# Shaping an antibody interface against a head decoration protein

A phenylalanine in a loop, with a leucine on one side and a glycine and another leucine on the other, marks this site on the head decoration protein from Pseudomonadota. The site combines that nonpolar stretch with several acidic side chains.

Target sequence: MPFIEQKPRTADFLLSEANGSRSRETGEMAPTATAIYAGQILALNADGRYVPFAGKGDEPDSPVKAVGVLYANVPASDEPQAVVVIRRDAEVAGELLFGLDADATTDLQEVGVIVRI

The binder is an antibody Fv, with these starting heavy and light chains: VH: QVELVQSGAEVKKPGESLKISCKGSGYTFTKYNIGWVRQAPGKGLEWMGIILLFFDKTRYSPSFQGQVTISADKSISTAYLQWSSLKASDTAMYYCARGKKGGQGNYLDYWGQGTLVTVSS VL: DIALTQPASVSGSPGQSITISCTGTSSNVGRGVFMSWYQQHPGKAPKLMIYEDSQRASGVSNRFSGSKSGNTASLTISGLQAEDEADYYCSSSRGGRTPAVFGGGTKLTVL

Modelled complex:
Amino acid sequence: MPFIEQKPRTADFLLSEANGSRSRETGEMAPTATAIYAGQILALNADGRYVPFAGKGDEPDSPVKAVGVLYANVPASDEPQAVVVIRRDAEVAGELLFGLDADATTDLQEVGVIVRI
Amino acid sequence: QVELVQSGAEVKKPGESLKISCKGSGYTFTKYNIGWVRQAPGKGLEWMGIILLFFDKTRYSPSFQGQVTISADKSISTAYLQWSSLKASDTAMYYCARGKKGGQGNYLDYWGQGTLVTVSS
Amino acid sequence: DIALTQPASVSGSPGQSITISCTGTSSNVGRGVFMSWYQQHPGKAPKLMIYEDSQRASGVSNRFSGSKSGNTASLTISGLQAEDEADYYCSSSRGGRTPAVFGGGTKLTVL
Repeated sequence: MPFIEQKPRTADFLLSEANGSRSRETGEMAPTATAIYAGQILALNADGRYVPFAGKGDEPDSPVKAVGVLYANVPASDEPQAVVVIRRDAEVAGELLFGLDADATTDLQEVGVIVRI
Repeated sequence: QVELVQSGAEVKKPGESLKISCKGSGYTFTKYNIGWVRQAPGKGLEWMGIILLFFDKTRYSPSFQGQVTISADKSISTAYLQWSSLKASDTAMYYCARGKKGGQGNYLDYWGQGTLVTVSS
Repeated sequence: DIALTQPASVSGSPGQSITISCTGTSSNVGRGVFMSWYQQHPGKAPKLMIYEDSQRASGVSNRFSGSKSGNTASLTISGLQAEDEADYYCSSSRGGRTPAVFGGGTKLTVL
């Protein structure tokens, strides 16, 4: 039987978080030509807006960091959009994340977002 | 200069075991995944499974679950595909390929040259 | 469960544009599913051409473009050349995982 993945849903990747909404922050997603789904690992661009974390490749000095995980789906838009991001003190299901790699895992752990596989 | 080099062609009989290899070079081996793809003679590509090297996790296509074993030796940057008992229907070309993430999806960006396995009585 | 359907063959003349389709059999193929395309010349390993629906892989000519609408992905080759004669496979993946399935493949003949 093939693996059947469910559509991304709000917080479906979230295994645990701090009391209340302490793990969550509001911010802005940069304009995007395509939808971005809950569980997307995010970086910040130069304007302080969220973009999908595209990885560091083999660049040892890459300044790009994975800083959090997108809480809910975001539609395509040519304008910045308000979003909620898991930024700290949470456990997340790695199988439900977009853009997960070794570098993202390390960066997220630095802010207390623990990836479980 | 990323390169995946596979072991040489094999001619086997049904019931024999086999382990073929895929050695990666030119990149940090454990930072990436290694997938295995089968292509029977004159047929299309079939996804067999993948090893997530950083996480030490292996996932199989349902058609291949229990039929093969995917493993790796990180100390020599080598992944393996293994059968305990070959069947004639296992006659195929077997490719390893490096799995790389994009922003939202994964793909196989570098491929080995293939290992032809022929199983006949 | 995602099944990907491609035409068995397509053909074109040098200089023409051709399009190879790849249709999912599931209503969920377009959302959260990311398409890639591979080229395979006879006797050679496949080569990645397009990833994440429309992004060209490094070193791939801009004559190759990918798109997706609904549950159908398309590979378009413009300015067709003899060297483009090959088999082409679509593939899908969801999330950060490996490709989940390959299409059946399309043989492109350049006449």

Numbering is sequential along each chain and follows no antibody convention. All structures and binding effects described here come from computation, not from measurement. Each candidate is compared with the template, meaning the best design so far.

## 1. Heavy T28D

Heavy T28, in CDR-H1, only grazes target D58. With aspartate here the prediction is about level, and the starting design remains the template. The new side chain makes no lasting target contact, which may explain why an acid near another acid appears harmless.

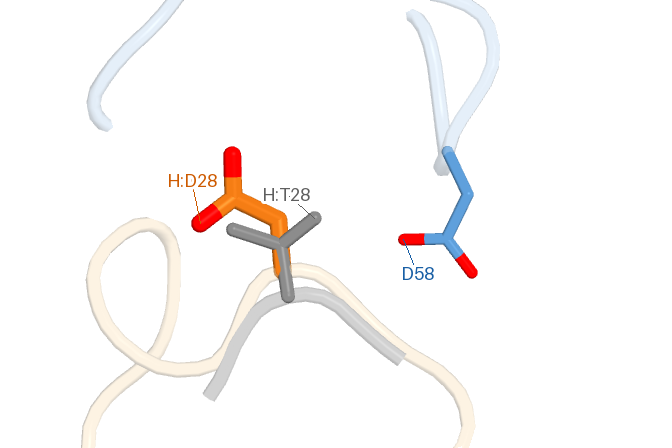
Heavy T28D near target D58, with the old side chain in gray, the new one in orange and the target in blue. Throughout, dashed lines are the polar contacts of just the one model drawn; the text goes by what most predictions agree on, which may be fewer bonds.

## 2. Heavy K57W

In CDR-H2, heavy K57 rests against target I117. The tryptophan candidate is predicted to bind worse and is set aside. It cannot be placed reliably on the target, so the idea that a rigid ring fits less well than flexible lysine remains a guess.

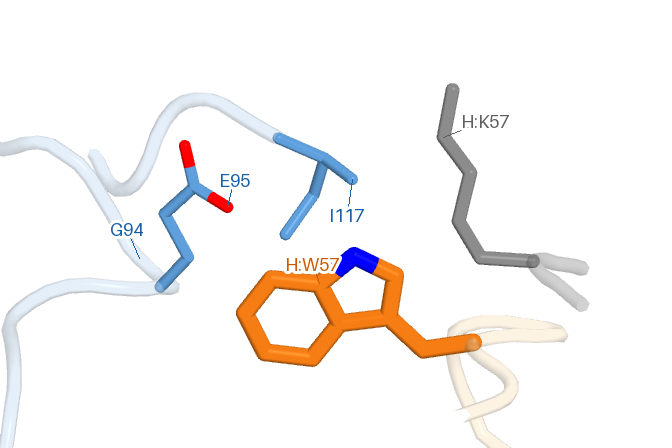
Heavy K57W with target G94, E95 and I117.

## 3. Heavy F55L

Heavy F55, also in CDR-H2, lays its ring against target L100 and I117. Leucine comes out far behind in the prediction. Its binding geometry is uncertain, but since leucine is also nonpolar, the ring's size or flat shape probably matters.

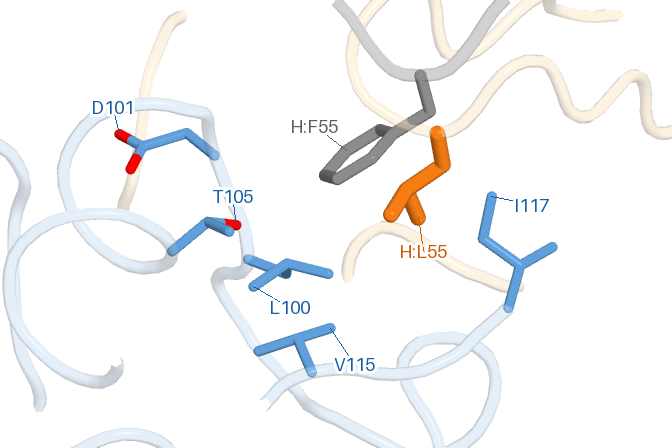
Heavy F55L with target L100, T105, V115 and I117.

## 4. Heavy Q104I

Heavy Q104, in CDR-H3, brushes target A35, Y37, Q40 and F98. The isoleucine candidate is expected to be a weaker binder. No dependable arrangement emerges to show why, though glutamine's reach or polar tip may count for more than its faint contacts suggest.

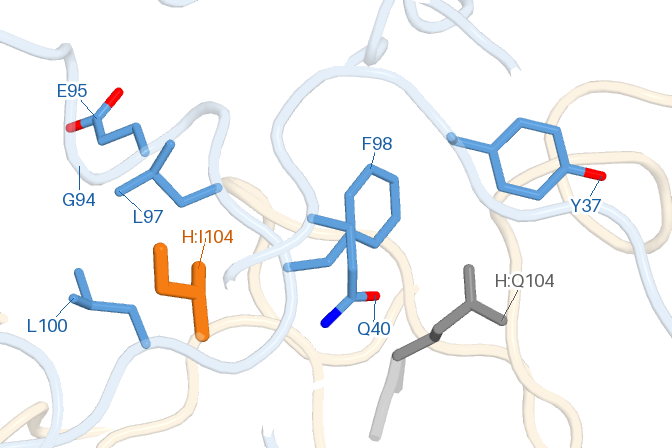
Heavy Q104I laid onto the template's pose, with target Y37, Q40, F98 and L100.

## 5. Heavy Q104V

Valine now replaces the same glutamine, with its glancing contacts around target Q40 and F98. This candidate is predicted to bind much worse, and the template stands. Its placement is again unclear. Valine and isoleucine are both nonpolar and branch next to the backbone, and either property could suit this loop poorly.

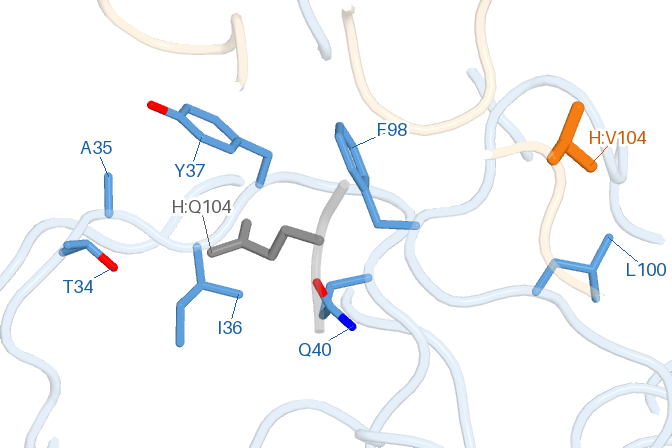
Heavy Q104V laid onto the template's pose, with target A35, Y37, Q40 and F98.

## 6. Heavy R59H/light N28D

Neither heavy R59 in CDR-H2 nor light N28 in CDR-L1 has a persistent target contact in this template. Changing them to histidine and aspartate is predicted to be harmful. Without a trustworthy pose, contacts offer no explanation, and the effect cannot be assigned to either change.

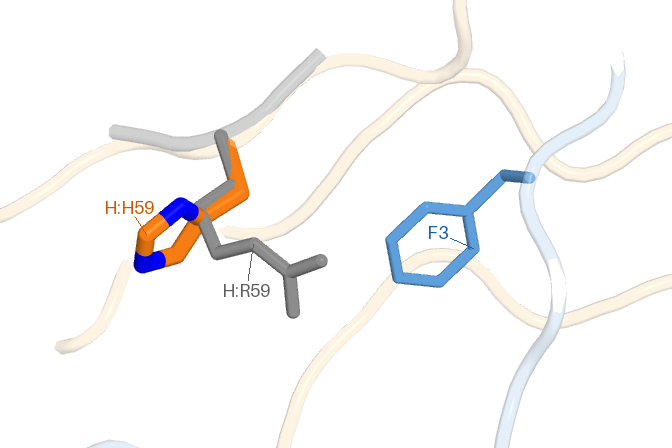
Heavy R59H with target F3.

## 7. Light R97I/P99M

Both changes lie in CDR-L3. Light R97 forms a salt bridge with target E5 and leans on target E95, while light P99 has no regular partner. The candidate comes out far ahead in the prediction and becomes the template.

Light I97 now sits against target G94 and L100, and light M99 reaches target P2. Burying nonpolar surface plausibly repays the loss of the salt bridge, whose partners can be satisfied by water instead. Because the changes arrive together, their separate contributions are unknown.

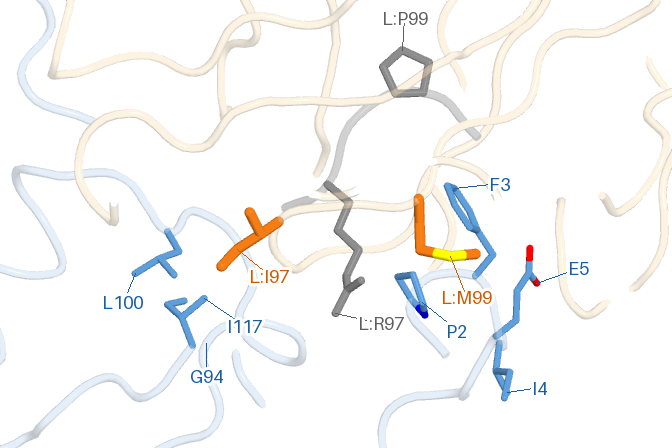
Light R97I/P99M with target P2, E5, G94 and L100.

## 8. Light G96S

Light G96, in CDR-L3, shares a backbone-to-backbone hydrogen bond with target L97. With serine the modelled interface improves, and the change is carried forward.

Light S96 bonds to the backbone of target L100 instead, and heavy Q104 settles against target F98. A small polar side chain probably suits this spot because it can approach the target's main chain without crowding it.

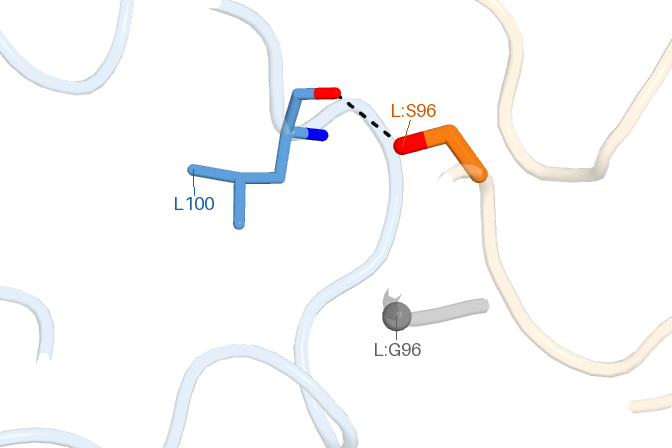
Light G96S with target L100, the old binder laid onto the new pose.

## 9. Light S96Y

Tyrosine replaces light S96, the serine bonded to the backbone of target L100. The candidate is predicted to bind worse, so serine stays.

The ring lies against target L100 without that hydrogen bond, and the binder shifts. Light R94 gains contact with target F98, but light I97 loses target L100. Tyrosine also has a hydroxyl, so its bulk is the likely problem.

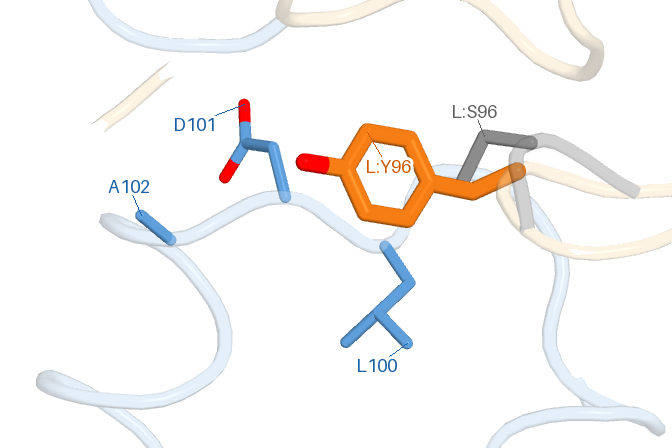
Light S96Y with target L100, D101 and A102.

## 10. Heavy R59H

In the current template, heavy R59 forms a salt bridge with target E95. With histidine as the sole change, the modelled interface deteriorates sharply, and arginine is retained.

Histidine, shorter and usually uncharged, keeps no stable hold on the target. In CDR-H3, heavy K101 also loses its bonds to target G57 and D103, as does heavy G102 to target D101. Light S96 gains contacts with target G99 and L100, apparently too little to compensate. The arginine may help seat the heavy chain as a whole.

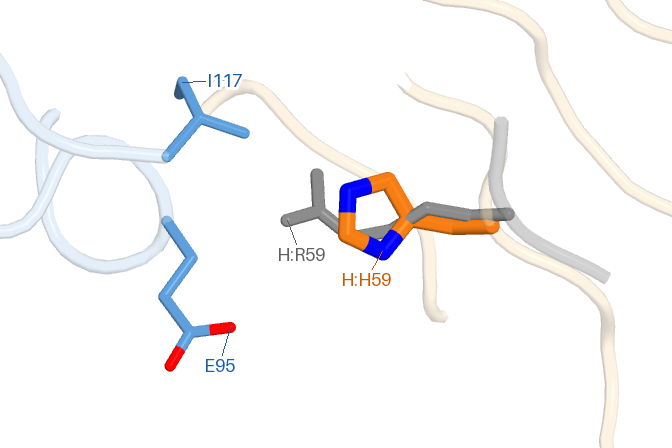
Heavy R59H with target E95 and I117.

## 11. Heavy K101S

Heavy K101, in CDR-H3, lies along target G57 and D101, hydrogen-bonds to that glycine's backbone and forms a salt bridge with target D103. Serine comes out behind in the prediction and is not kept.

Heavy S101 makes just a hydrogen bond to target D101. It presumably lacks the length and charge to link the target's loop to the acid on its helix.

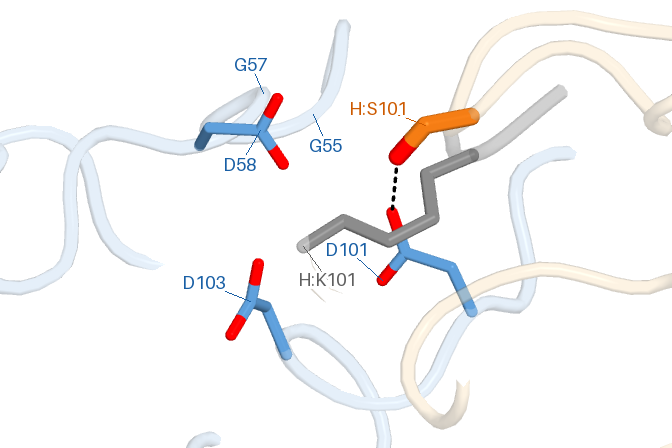
Heavy K101S with target G57, D101 and D103.

## 12. Heavy Q104R

By now heavy Q104 hydrogen-bonds to target Q40 and rests on target F98. The arginine candidate is expected to be a stronger binder and takes over as the template.

Heavy R104 gives up the hydrogen bond but lies against both P52 and F98 of the target. Elsewhere, light S27 meets target E5, and light R94 gains a salt bridge with target D12 and contact with target F98. Arginine's long stem probably supplies packing while its tip stays hydrated, though the light-chain contacts may also contribute.

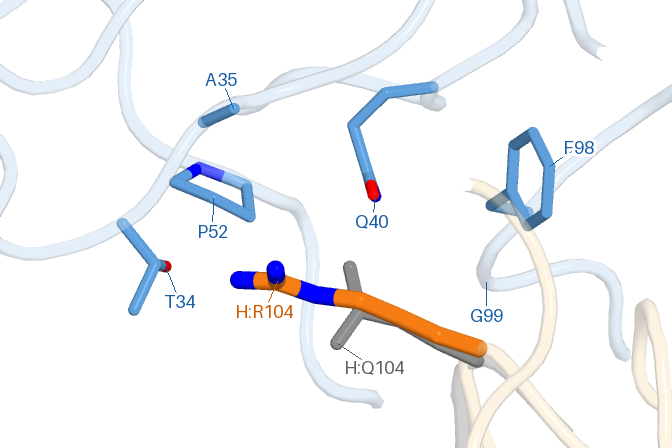
Heavy Q104R with target Q40, P52 and F98.

## 13. Heavy K101S

This change recurs with heavy R104 in place, where heavy K101 still bonds to target G57 and D103 and touches target D101. It is predicted to be very harmful, and lysine remains.

Serine now merely skims target G99 and L100. Heavy G102 loses its bond to target D101, and light R94 lets go of target D12 and F98. Heavy R104 gains a hydrogen bond to target T34, and light S96 gains packing against target L100. The losses across both chains may explain why the same change costs more in this template.

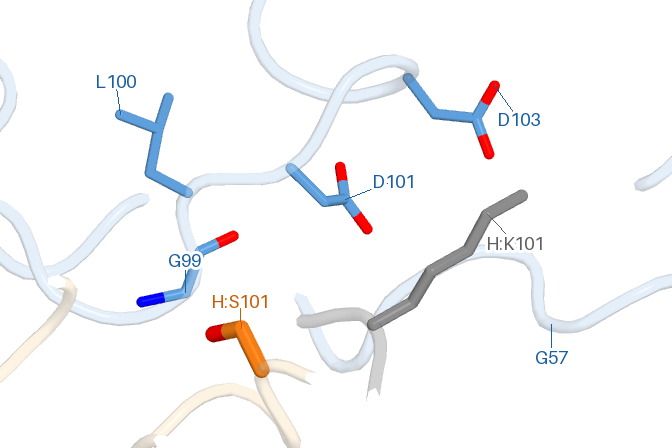
Heavy K101S with target G57, G99, L100, D101 and D103.

## 14. Heavy F55D

Heavy F55 now nestles among target L100, T105, V115 and I117. With aspartate the candidate is expected to be a far weaker binder, so the template is unchanged.

Of those partners, only target I117 remains. Heavy F54 picks up target D101 and I117, and light R31 meets target K7, but light R94 loses target D12 and F98. A charge is likely costly in this largely nonpolar patch, and the earlier leucine result suggests that filling the space matters too.

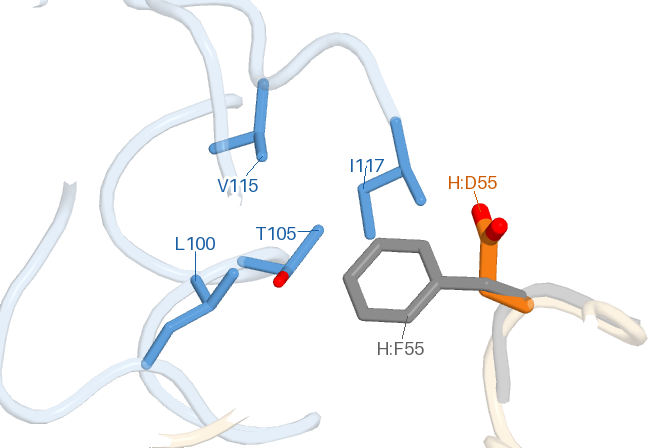
Heavy F55D with target L100, T105, V115 and I117.

## 15. Heavy R104F

Phenylalanine replaces heavy R104, which lies against target P52 and F98. The candidate falls far behind in the prediction and is dropped.

The ring contacts a different patch, target E95, L100 and I117. Heavy G103 loses its backbone bond with target G99, light F34 leaves target Y37, and light R94 loses its bond to the backbone of target Q6, suggesting a rearranged interface. Taken with isoleucine and valine, this points to a preference for a long, flexible side chain with a polar end.

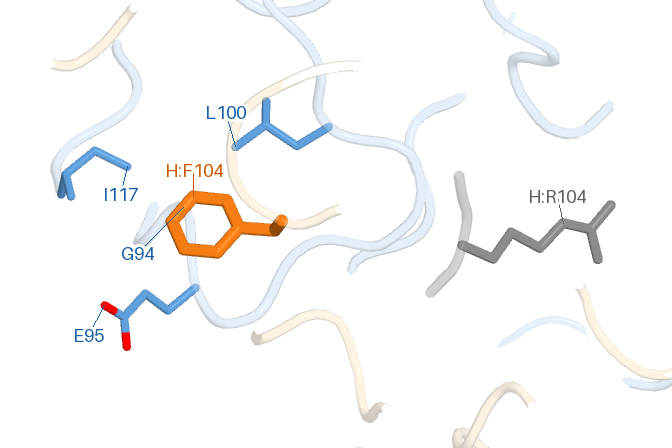
Heavy R104F with target E95, L100 and I117, the old binder laid onto the new pose.

## What this target wants from a binder

The best design is candidate 12, which carries heavy Q104R and light G96S/R97I/P99M. It is predicted to bind far better than the start, and its interface is modelled with confidence.

Final sequences: VH: QVELVQSGAEVKKPGESLKISCKGSGYTFTKYNIGWVRQAPGKGLEWMGIILLFFDKTRYSPSFQGQVTISADKSISTAYLQWSSLKASDTAMYYCARGKKGGRGNYLDYWGQGTLVTVSS VL: DIALTQPASVSGSPGQSITISCTGTSSNVGRGVFMSWYQQHPGKAPKLMIYEDSQRASGVSNRFSGSKSGNTASLTISGLQAEDEADYYCSSSRGSITMAVFGGGTKLTVL

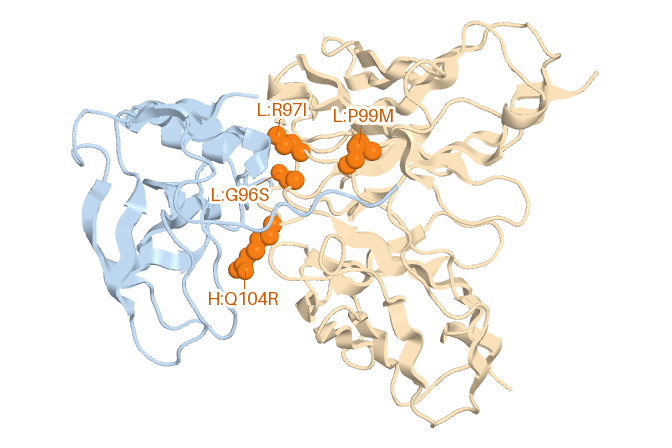
The final complex, with the target in pale blue, the binder in pale orange and the side chains that differ from the start as orange spheres.

Around target L100, the predictions favor well-fitted nonpolar side chains. Heavy F55 supplies a ring that also covers target T105, V115 and I117, while light I97 reaches the same leucine from CDR-L3. That isoleucine is supported only in combination with light M99, which is not among the final model's contacts. Next door, light position 96 does best with a small polar residue that bonds to the target's backbone.

Opposite the target's acids, the predictions favor long, positive side chains on the heavy chain: R59 for target E95 and K101 for target D103. Against target F98, the loop phenylalanine that marks the site, heavy position 104 does best with arginine, followed by glutamine.

The predictions argue against shortening heavy R59 or K101, trading the heavy F55 ring for leucine or aspartate, placing bulky aromatics at heavy 57 or light 96, and making heavy 104 purely nonpolar.